# Changes to a nanobody against Calexcitin-2

The target is Calexcitin-2 from Ascarididae.

Target sequence: MVEYIIESFPEIDPFLLRKWHHAFATFFDVNHNGVLEWGDYRLLTEIIKAMRGENSEEYKSANIALKEIWDRLLEETHPNQDGNVSLVNWIAMWQRTLTGEDPFWQKNYLEYMFQLFDASGDQLIDLAEYIEVLSYFNIGRMEAVNCFDKFAKMPDGSQKMAIDYAKFCSLWDEYFHSKDLNAAGNYLLGYP

Starting nanobody: EVQLVESGGGLVQAGGSLRLSCAASGSLNTDVSNRWYRQAPGKQRELVASIYSGGSTEYVDSVKGRFTISRDNAENTLYLQMNSLKPEDTAVYYCWDRESPGSRDHYWGQGTQVTVSS

The predicted pose of the binder on its target:
């Protein structure tokens, strides 16, 4: 995790900062220059196009959702800015959840990610779908398998074959809000 | 739209206990965390306790070991058991519920005052 973020937000649990940073660095800042800019948005649309095909309804849906997410990020972090979102802006946005304010685009982002993972459209995310999607974000098969094993559990602790939308929402909530190092949701989006 | 009503606050001496309740007019959204926040005079609202979908709980360090969050899904009620109360726990306590998973639409109760005298 970048040391200046720890210094800028000393009141926030370092593990939570690590998870928020990981989401930014892995799924948004795809050119890894430390800011979200128009180039990252364009790269993300190309990744989704490669993943789903230019003429698919899945690509069209994802592209609409990504545009809304992008516009809302700019609105939330930089009203009247030139369109760049820094890591500090990203962390400050999530910091507001500590006072009970959720980012207004969070539902769109959660739904976008669920639909992205659910390649078959059956409202379930299985291991194969999870591996495929994460590979486009440079997360290897072994890491994806290990992460899925951590969060896709039956109540008796045995491996669950897929997760549904309600479970995805529960894991999402843990990923973005829990400080518990043992929470299963910590692994939803790869190793933080 | 969910209506949240807190109760159980009051005046208590240091070392005492209170149990706060938060009754929801509809169903609490148990697919995500349910939470208690508090706001002391002159301070920002702070997260006090969370209970997650699977039942795991988290607390701000200042109340850990003294407060217990729980919920009763059959009664659509969120609870905060507060033991070993200190004057610094004096605040208005709010329950918090989210309309849907990942939604920015959330509901606050009107709050219940807790006052801990020394």
């Amino acid at each position: 995790m970048v040391e200046y973020i720890i210094e800028s937000f000393p009141e926030i649990d370092p593990f939570l900062l690590r998870k928020w940073h990981h989401a930014f660095a892995t799924f948004f800042d795809v050119n890894h220059n430390g800011v979200l800019e128009w180039g990252d948005y364009r790269l993300l649309t190309e990744i989704i196009k490669a993943m789903r095909g230019e003429n698919s309804e899945e690509y069209k849906s994802a592209n609409i959702a990504l545009k809304e997410i992008w516009d809302r990020l700019l609105e939330e972090t930089h009203p009247n800015q030139d369109g760049n979102v820094s890591l500090v802006n990203w962390i400050a946005m999530w910091q507001r959840t500590l006072t009970g304010e959720d980012p207004f685009w969070q539902k769109n982002y959660l739904e976008y990610m669920f639909q992205l993972f659910d390649a078959s459209g059956d409202q379930l995310i299985d291991l194969a779908e999870y591996i495929e999607v994460l590979s486009y974000f440079n997360i290897g098969r072994m890491e994806a398998v290990n992460c899925f094993d951590k969060f896709a559990k039956m109540p008796d602790g045995s491996q669950k074959m897929a997760i549904d939308y309600a479970k995805f929402c529960s894991l999402w909530d843990e990923y973005f809000h829990s400080k518990d190092l043992n929470a299963a949701g910590n692994y939803l989006l790869g190793y933080p | 739209e969910v209506q949240l009503v807190e109760s159980g606050g009051g005046l208590v001496q240091a070392g005492g206990s209170l149990r706060l309740s938060c009754a929801a007019s509809g169903s609490l959204n148990t697919d995500v965390s349910n939470r208690w926040y508090r706001q002391a005079p002159g301070k920002q609202r702070e997260l006090v306790a969370s209970i997650y979908s699977g039942g795991s709980t988290e607390y701000v360090d200042s109340v850990k070991g003294r407060f217990t969050i729980s919920r009763d899904n059959a009664e659509n009620t969120l609870y905060l058991q507060m033991n070993s109360l200190k004057p610094e726990d004096t605040a208005v306590y709010y329950c918090w519920d989210r309309e849907s998973p990942g939604s920015r639409d959330h509901y606050w109760g009107q709050g219940t005052q807790v006052t801990v005298s020394s």

Every structure and every binding outcome below is computed by a structure prediction model; nothing has been measured in an assay. Residues are numbered sequentially along each chain, not by an antibody scheme.

## E58S/H106N

The starting design is the first current lead. In its second binding loop (CDR2), E58 hydrogen-bonds to target S178 and to the target backbone at K179 and D180, though its negative charge sits close to D180. In CDR3, H106 hydrogen-bonds to the backbone of target G100. The changes shorten the first side chain to serine and swap the second for asparagine.

In the event of E58S/H106N, affinity for the target will probably decrease, and by a large margin. The model finds no reliable placement for the variant, so there are no new contacts to read. Serine may be too short to span what E58 spans, but the two changes are not separated. The starting design remains the current lead.

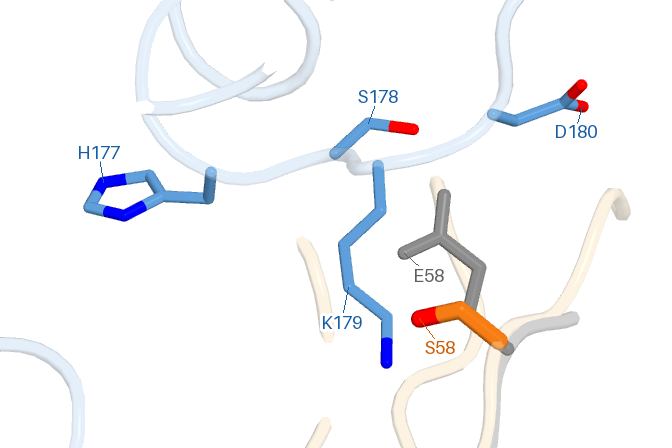
E58S near target residues H177, S178, K179 and D180, laid onto the earlier design's pose, with the old side chain gray, the new one orange and the target blue. In every panel, a dashed line is a polar contact in that particular model; a bond that most other predictions lack is treated as absent in the text.

## V32I/E58D

V32, in CDR1, packs against target D173. Isoleucine adds one carbon there. At position 58, aspartate keeps the negative charge of glutamate on a shorter side chain.

According to the structural model, V32I/E58D decreases binding to the target, a plain loss rather than a collapse. I32 still packs on D173. D58 keeps S178 and the backbone of K179, but no longer reaches D180. The shorter acid probably accounts for that lost contact; whether it accounts for the whole drop is unclear. The lead is unchanged.

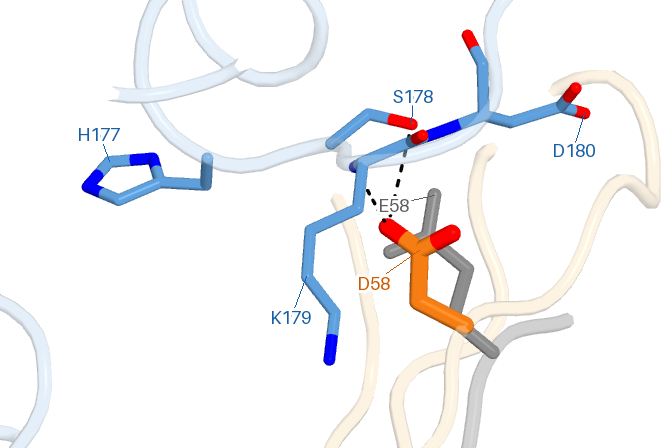
E58D near target residues H177, S178, K179 and D180.

## R35Q/R104L

R35, in CDR1, forms a salt bridge with target D173. R104, in CDR3, packs against the target's own residue 104, a phenylalanine. Glutamine keeps polarity at 35 without charge, while leucine makes 104 greasy and uncharged.

Introducing R35Q/R104L into the binder greatly lowers its predicted affinity for the target. No dependable pose emerges. A likely factor is that glutamine cannot form a salt bridge with D173, though R104L may contribute. Neither change is kept.

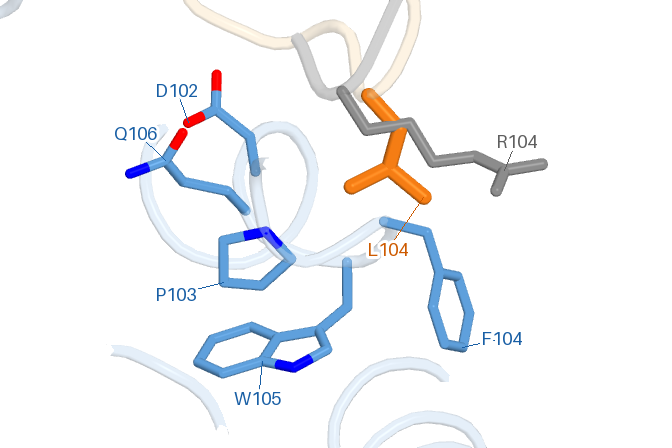
R104L near target residues D102, P103, F104, W105 and Q106, laid onto the earlier design's pose.

## S33N/G102A

S33, in CDR1, bonds to target D173 twice over, through its backbone and through its side chain. G102, in CDR3, pairs backbone to backbone with target K107. Asparagine is larger than serine, and alanine adds a methyl group to glycine.

The S33N/G102A variant is predicted to bind the target much worse. The model cannot settle on an arrangement. Both replacements are bulkier, so crowding at one or both close contacts is a reasonable guess. The starting design still leads.

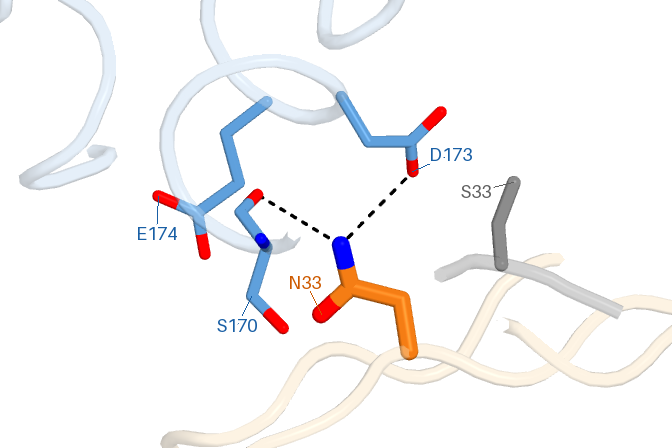
S33N near target residues S170, D173 and E174.

## V32Y/E99Y

V32 packs on target D173, as before. E99, in CDR3, has no steady partner on the target. Both become tyrosine, which brings an aromatic ring and a hydroxyl group to each position.

Binding of this binder to the target, given V32Y/E99Y, is predicted to rise by a large margin. Y32 packs on both D173 and H177, and Y99 packs on K107. Nearby, D31 gains packing on A166 and a backbone-to-backbone hydrogen bond with S170, and H106 now packs on D102, while P101 loses C169. The larger aromatic surfaces probably help, but the pair does not show which tyrosine matters more. Both are carried forward in the new current lead.

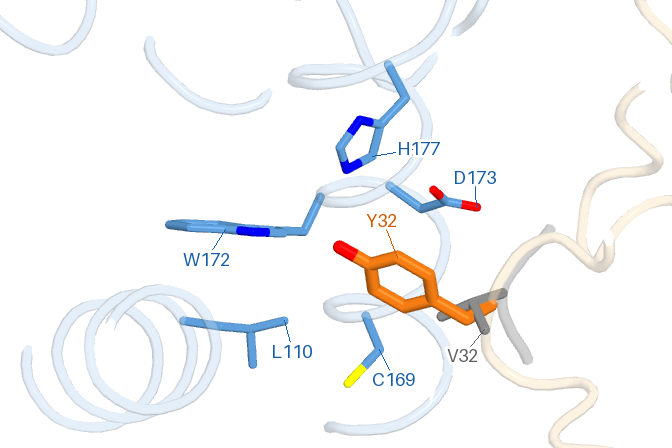
V32Y near target residues L110, C169, W172, D173 and H177.

## R35S/R98Q

In the current lead, R35 holds its salt bridge with target D173, and R98, in CDR3, packs on and forms a salt bridge with target D102. Serine and glutamine remove both positive charges.

In the event of R35S/R98Q, affinity for the target will probably decrease, and sharply. The model offers no trustworthy pose. Losing both arginines at once would leave two target acids without their charged partners, which is a plausible cause. The lead keeps R35 and R98.

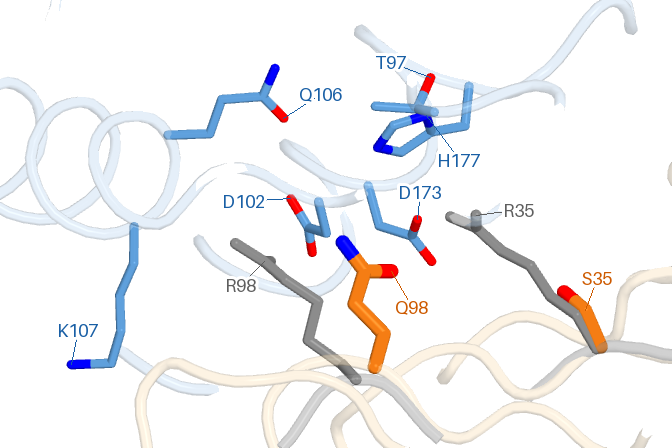
R98Q and R35S near target residues T97, D102, Q106, K107, D173 and H177, laid onto the earlier design's pose.

## Y52Q/S56D

Y52, in CDR2, packs on target D173, E174 and S178, and its side chain hydrogen-bonds to the backbone of H177 and S178. S56, in the same loop, has no steady target contact. Glutamine stays polar but lacks a ring; aspartate adds a negative charge.

According to the structural model, Y52Q/S56D decreases binding to the target substantially. The predicted complex is too uncertain to assign contacts. The missing ring at 52 is a likely contributor, although the added charge at 56 cannot be excluded. Neither change enters the lead.

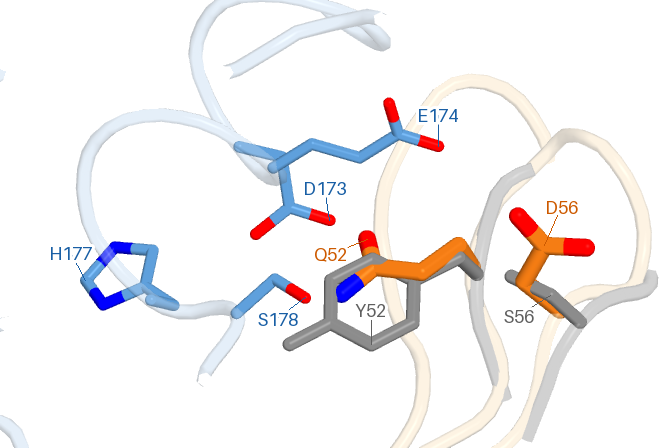
Y52Q and S56D near target residues D173, E174, H177 and S178, laid onto the earlier design's pose.

## Y32V/S33T

Y32 packs on target D173 and H177, and S33 bonds to D173 through both backbone and side chain. This variant returns position 32 to valine and gives position 33 a threonine, which keeps the hydroxyl and adds a methyl group.

Introducing Y32V/S33T into the binder lowers its predicted affinity for the target by a wide margin. V32 now packs on A166. T33 keeps a side-chain hydrogen bond to D173 and packs on it, but the backbone bond is gone. R35 trades its salt bridge with D173 for contacts with H177, D31 loses A166 and S170, and the backbone of S53 picks up S170. Valine's smaller, ringless surface may loosen this region. The lead retains Y32 and S33.

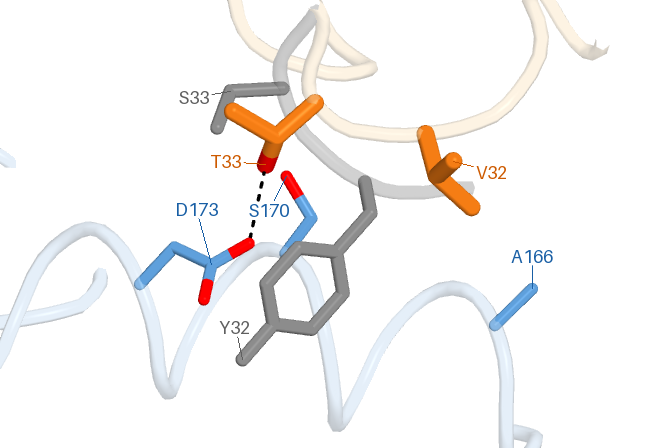
Y32V and S33T near target residues A166, S170 and D173, with the old binder laid onto the new pose.

## Y52M/Y99W

Y52 still covers D173, E174 and S178 and bonds to the backbone of H177 and S178. Y99 packs on K107. Methionine at 52 is flexible and greasy; tryptophan at 99 is a larger aromatic.

The Y52M/Y99W variant is predicted to bind the target far worse. M52 packs only on S178, whereas W99 still packs on K107. Methionine has no hydroxyl to replace tyrosine's hydrogen bonds, so the visible damage lies at 52, though W99 is not cleared of blame. Both tyrosines stay.

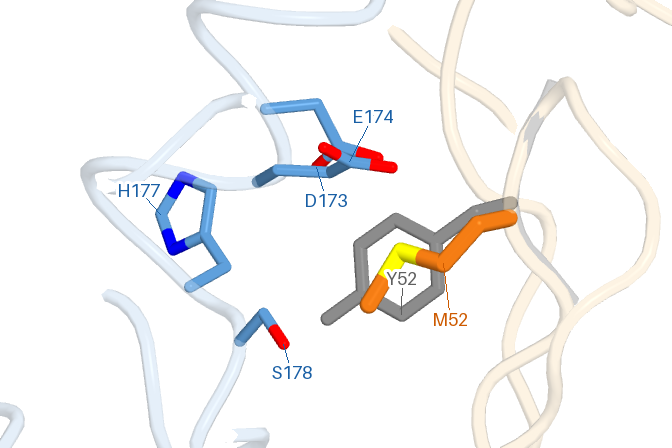
Y52M near target residues D173, E174, H177 and S178.

## S56N/H106Y

S56 has no steady partner, and H106 packs on target D102. Asparagine offers a longer polar side chain at 56, and tyrosine a larger aromatic one at 106.

Binding of this binder to the target, given S56N/H106Y, is predicted to stay about level. N56 makes only a marginal contact with E174. Y106 packs on E101 and D102, and its side chain hydrogen-bonds to the backbone of D102. The contacts do not explain why these additions bring no gain. The lead is left as it was.

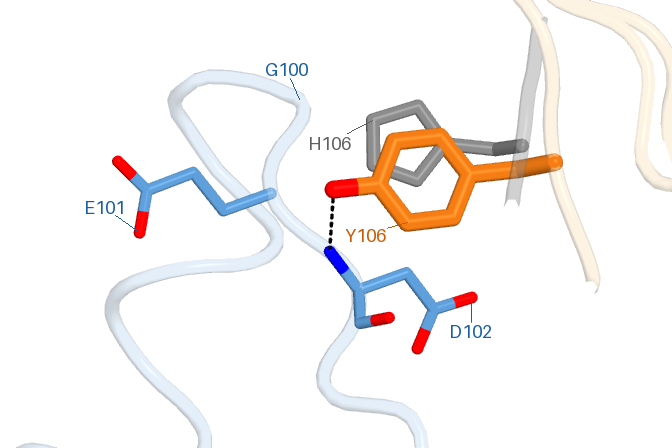
H106Y near target residues G100, E101 and D102.

## S33G/R35S

S33 and R35 both engage target D173, the first by hydrogen bonds and the second by a salt bridge. Glycine removes the side chain at 33, and serine removes the charge at 35.

In the event of S33G/R35S, affinity for the target will probably decrease heavily. The binder has no well-defined position in the prediction. Taking two polar partners away from the same acid is a likely reason, with the share of each unknown. Both original residues remain.

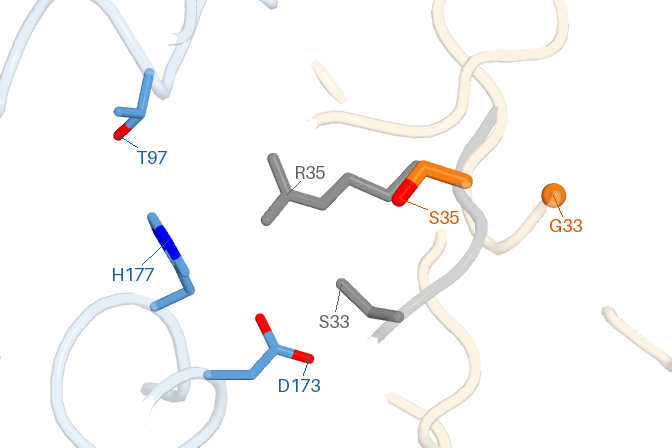
S33G and R35S near target residues T97, D173 and H177, laid onto the earlier design's pose.

## W96D/R104Y

W96, in CDR3, uses its side chain to hydrogen-bond to the backbone of target G100. R104 has no steady contact in the current lead. Aspartate replaces a large aromatic with a small acid, and tyrosine does roughly the reverse at 104.

According to the structural model, W96D/R104Y leaves binding to the target essentially unaffected. D96 finds no steady partner, and Y104 only grazes the target's F104. Elsewhere, Y32 gains C169, R35 gains packing on H177, and L47, in the framework, gains L98, while H106 loses D102. These small gains may offset the loss at 96. The lead does not change.

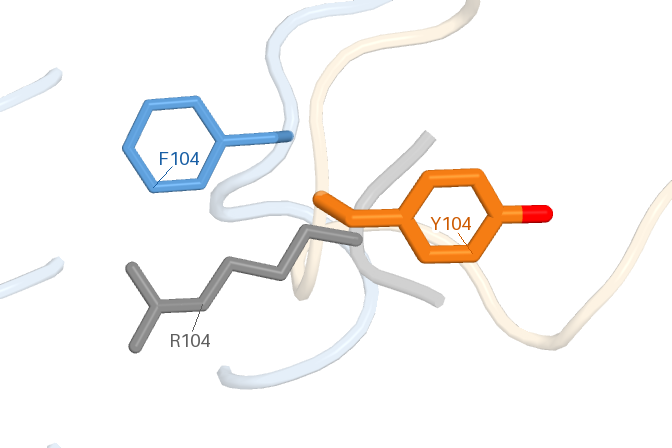
R104Y near target residue F104.

## R35H/R104M

R35 again holds target D173 by a salt bridge, and R104 has no steady contact. Histidine can still hydrogen-bond but is less reliably charged than arginine. Methionine is uncharged and flexible.

Introducing R35H/R104M into the binder strongly lowers its predicted affinity for the target. H35 keeps a hydrogen bond to D173, and M104 packs on the target's F104 and K107. The pose shifts, however: Y32 moves from D173 and H177 to A166 and C169, S33 adds packing on D173, and D31 loses its backbone bond to S170. Replacing a salt bridge with a hydrogen bond may weaken the hold on D173. The arginines stay.

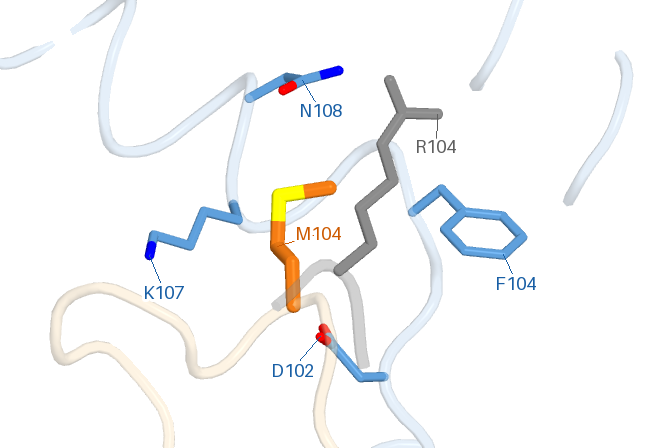
R104M near target residues D102, F104, K107 and N108.

## Y32V/S56Y

Y32 packs on target D173 and H177; S56 contacts nothing steadily. Valine again removes the ring at 32, this time with a bulky tyrosine placed at 56.

The Y32V/S56Y variant is predicted to bind the target much worse. No convincing pose is found. Loss of the aromatic surface at 32 is a plausible cause, but Y56 could also interfere. Y32 and S56 are retained.

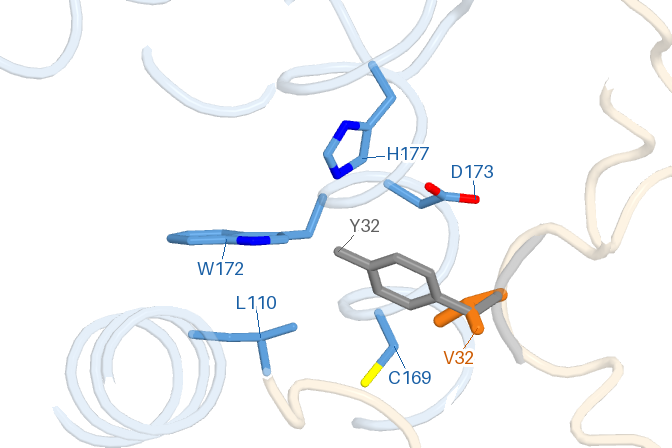
Y32V near target residues L110, C169, W172, D173 and H177, laid onto the earlier design's pose.

## Y32G/Y99V

This variant alters both tyrosines of the current lead: Y32, which packs on D173 and H177, and Y99, which packs on K107. Glycine leaves no side chain at 32, and valine leaves a small greasy one at 99.

Binding of this binder to the target, given Y32G/Y99V, is predicted to drop a long way. The model cannot place the binder with confidence. Glycine has nothing with which to replace the packing of Y32, a likely part of the loss. Both tyrosines remain.

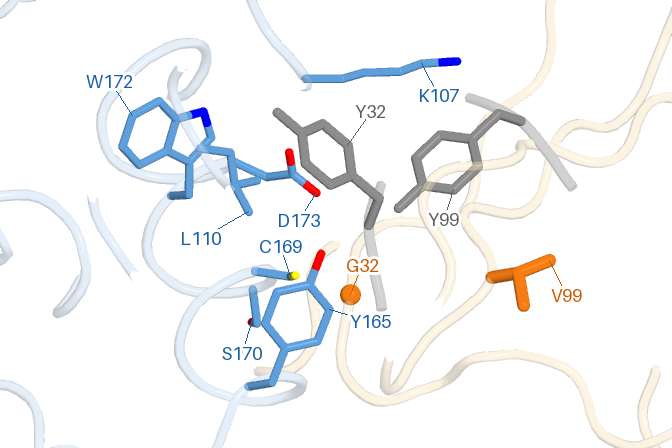
Y32G and Y99V near target residues K107, L110, Y165, C169, S170, W172 and D173.

## Y32D/R35L

Y32 packs on target D173 and H177, and R35 forms a salt bridge with D173. Aspartate puts a negative charge at 32, while leucine removes the positive one at 35.

In the event of Y32D/R35L, affinity for the target will probably decrease by a large amount. Again the prediction yields no usable pose. Both changes make the binder more negative close to an acidic target residue, so repulsion is a reasonable inference. The lead stands.

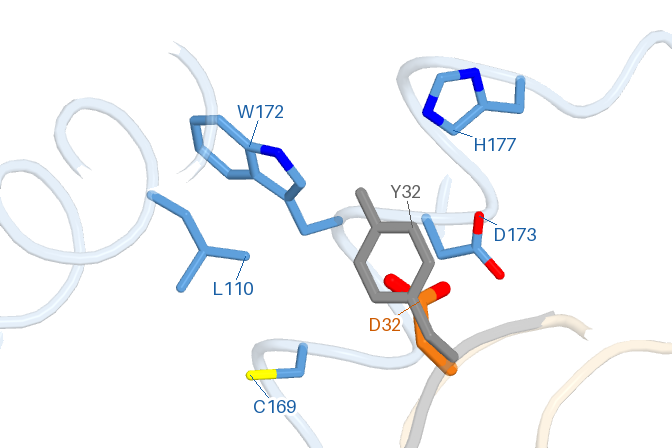
Y32D near target residues L110, C169, W172, D173 and H177, laid onto the earlier design's pose.

## R98W/Y99D

R98 packs on and forms a salt bridge with target D102, and Y99 packs on K107. Tryptophan replaces charge with a broad aromatic surface at 98; aspartate replaces the ring with a negative charge at 99.

According to the structural model, R98W/Y99D increases binding to the target, a plain gain. W98 packs on Q106 and K107, and D99 forms a salt bridge with K107. R35 switches its salt bridge from D173 to D102, R45 in the framework gains one with E101, and H106 loses D102. The opposite charges of D99 and K107 offer a likely reason, but the contribution of W98 is not isolated. Both changes join Y32 in the new current lead.

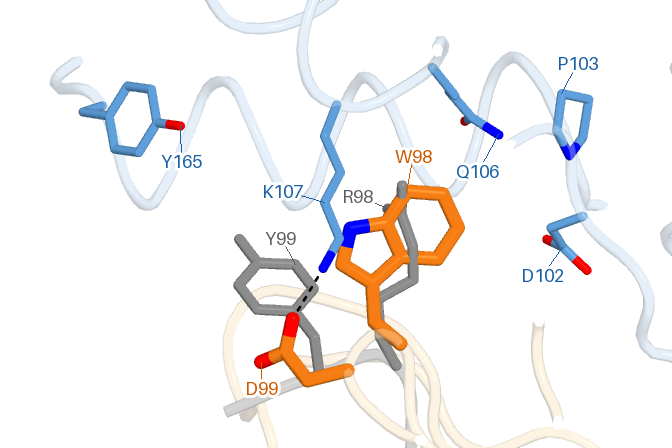
R98W and Y99D near target residues D102, P103, Q106, K107 and Y165.

## R35N/Y52M

In the updated lead, R35 forms its salt bridge with target D102. Y52 still packs on D173, E174 and S178 and hydrogen-bonds to the backbone of H177 and S178. Asparagine is polar but uncharged, and methionine lacks both ring and hydroxyl.

Introducing R35N/Y52M into the binder lowers its predicted affinity for the target by a large margin. The variant gives no secure pose. Asparagine cannot supply the charge that pairs with D102, a probable contributor alongside the change at 52. The lead keeps R35 and Y52.

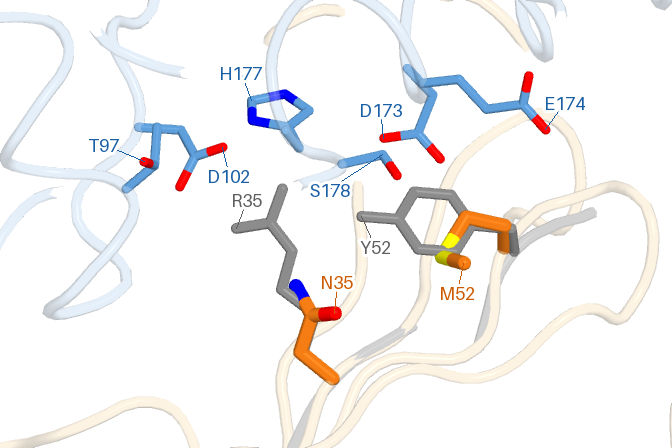
Y52M and R35N near target residues T97, D102, D173, E174, H177 and S178, laid onto the earlier design's pose.

## The best design

The best design is the lead from R98W/Y99D. It differs from the starting nanobody by V32Y, R98W and E99D, and is predicted to bind far better than that start.

Final nanobody: EVQLVESGGGLVQAGGSLRLSCAASGSLNTDYSNRWYRQAPGKQRELVASIYSGGSTEYVDSVKGRFTISRDNAENTLYLQMNSLKPEDTAVYYCWDWDSPGSRDHYWGQGTQVTVSS

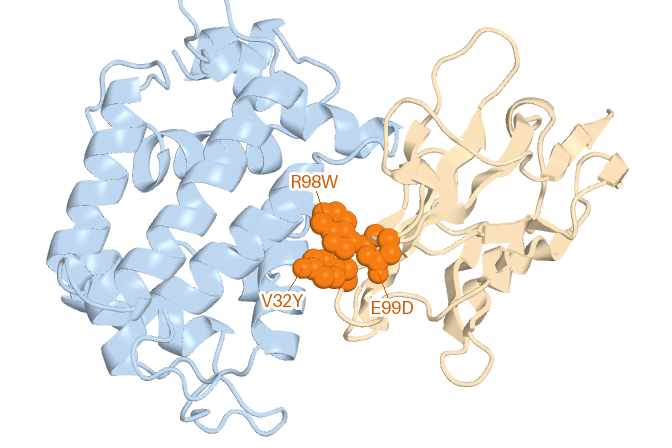
The whole final complex, with the target pale blue, the binder pale orange, and the side chains that differ from the start shown as orange spheres.

## What this target wants from a binder

The predictions favor a positive charge at binder position 35, facing the target's acids. R35 pairs with D173 in the earlier leads and with D102 in the final one. Every replacement tried there, whether polar, greasy or histidine, accompanies a large predicted loss, though always beside a second change.

Position 32 favors a large aromatic. Tyrosine arrives with a large predicted gain, and in the final design it packs on L110, C169 and D173. Valine, glycine and aspartate all accompany large losses in its place. Position 52 also favors tyrosine, which combines packing with hydrogen bonds to the target backbone; glutamine and methionine both fare badly in their pairs.

Position 33 favors a small side chain with a hydroxyl: serine serves D173, while asparagine, glycine and even threonine appear in much weaker variants. At 58, glutamate's length seems useful, since the variants with aspartate and serine both lose ground.

Around K107, the favored pair is an aromatic at 98 and an acid at 99. The two arrive together, so their separate value is unknown. Tyrosine at 99 also belongs to an improved lead, so the acid is not the only workable choice there.

Positions 56, 96, 104 and 106 look more tolerant, since some changes there leave predicted binding level. The main things to avoid are losing the positive charge at 35, losing the aromatic rings at 32 and 52, and adding negative charge beside D173.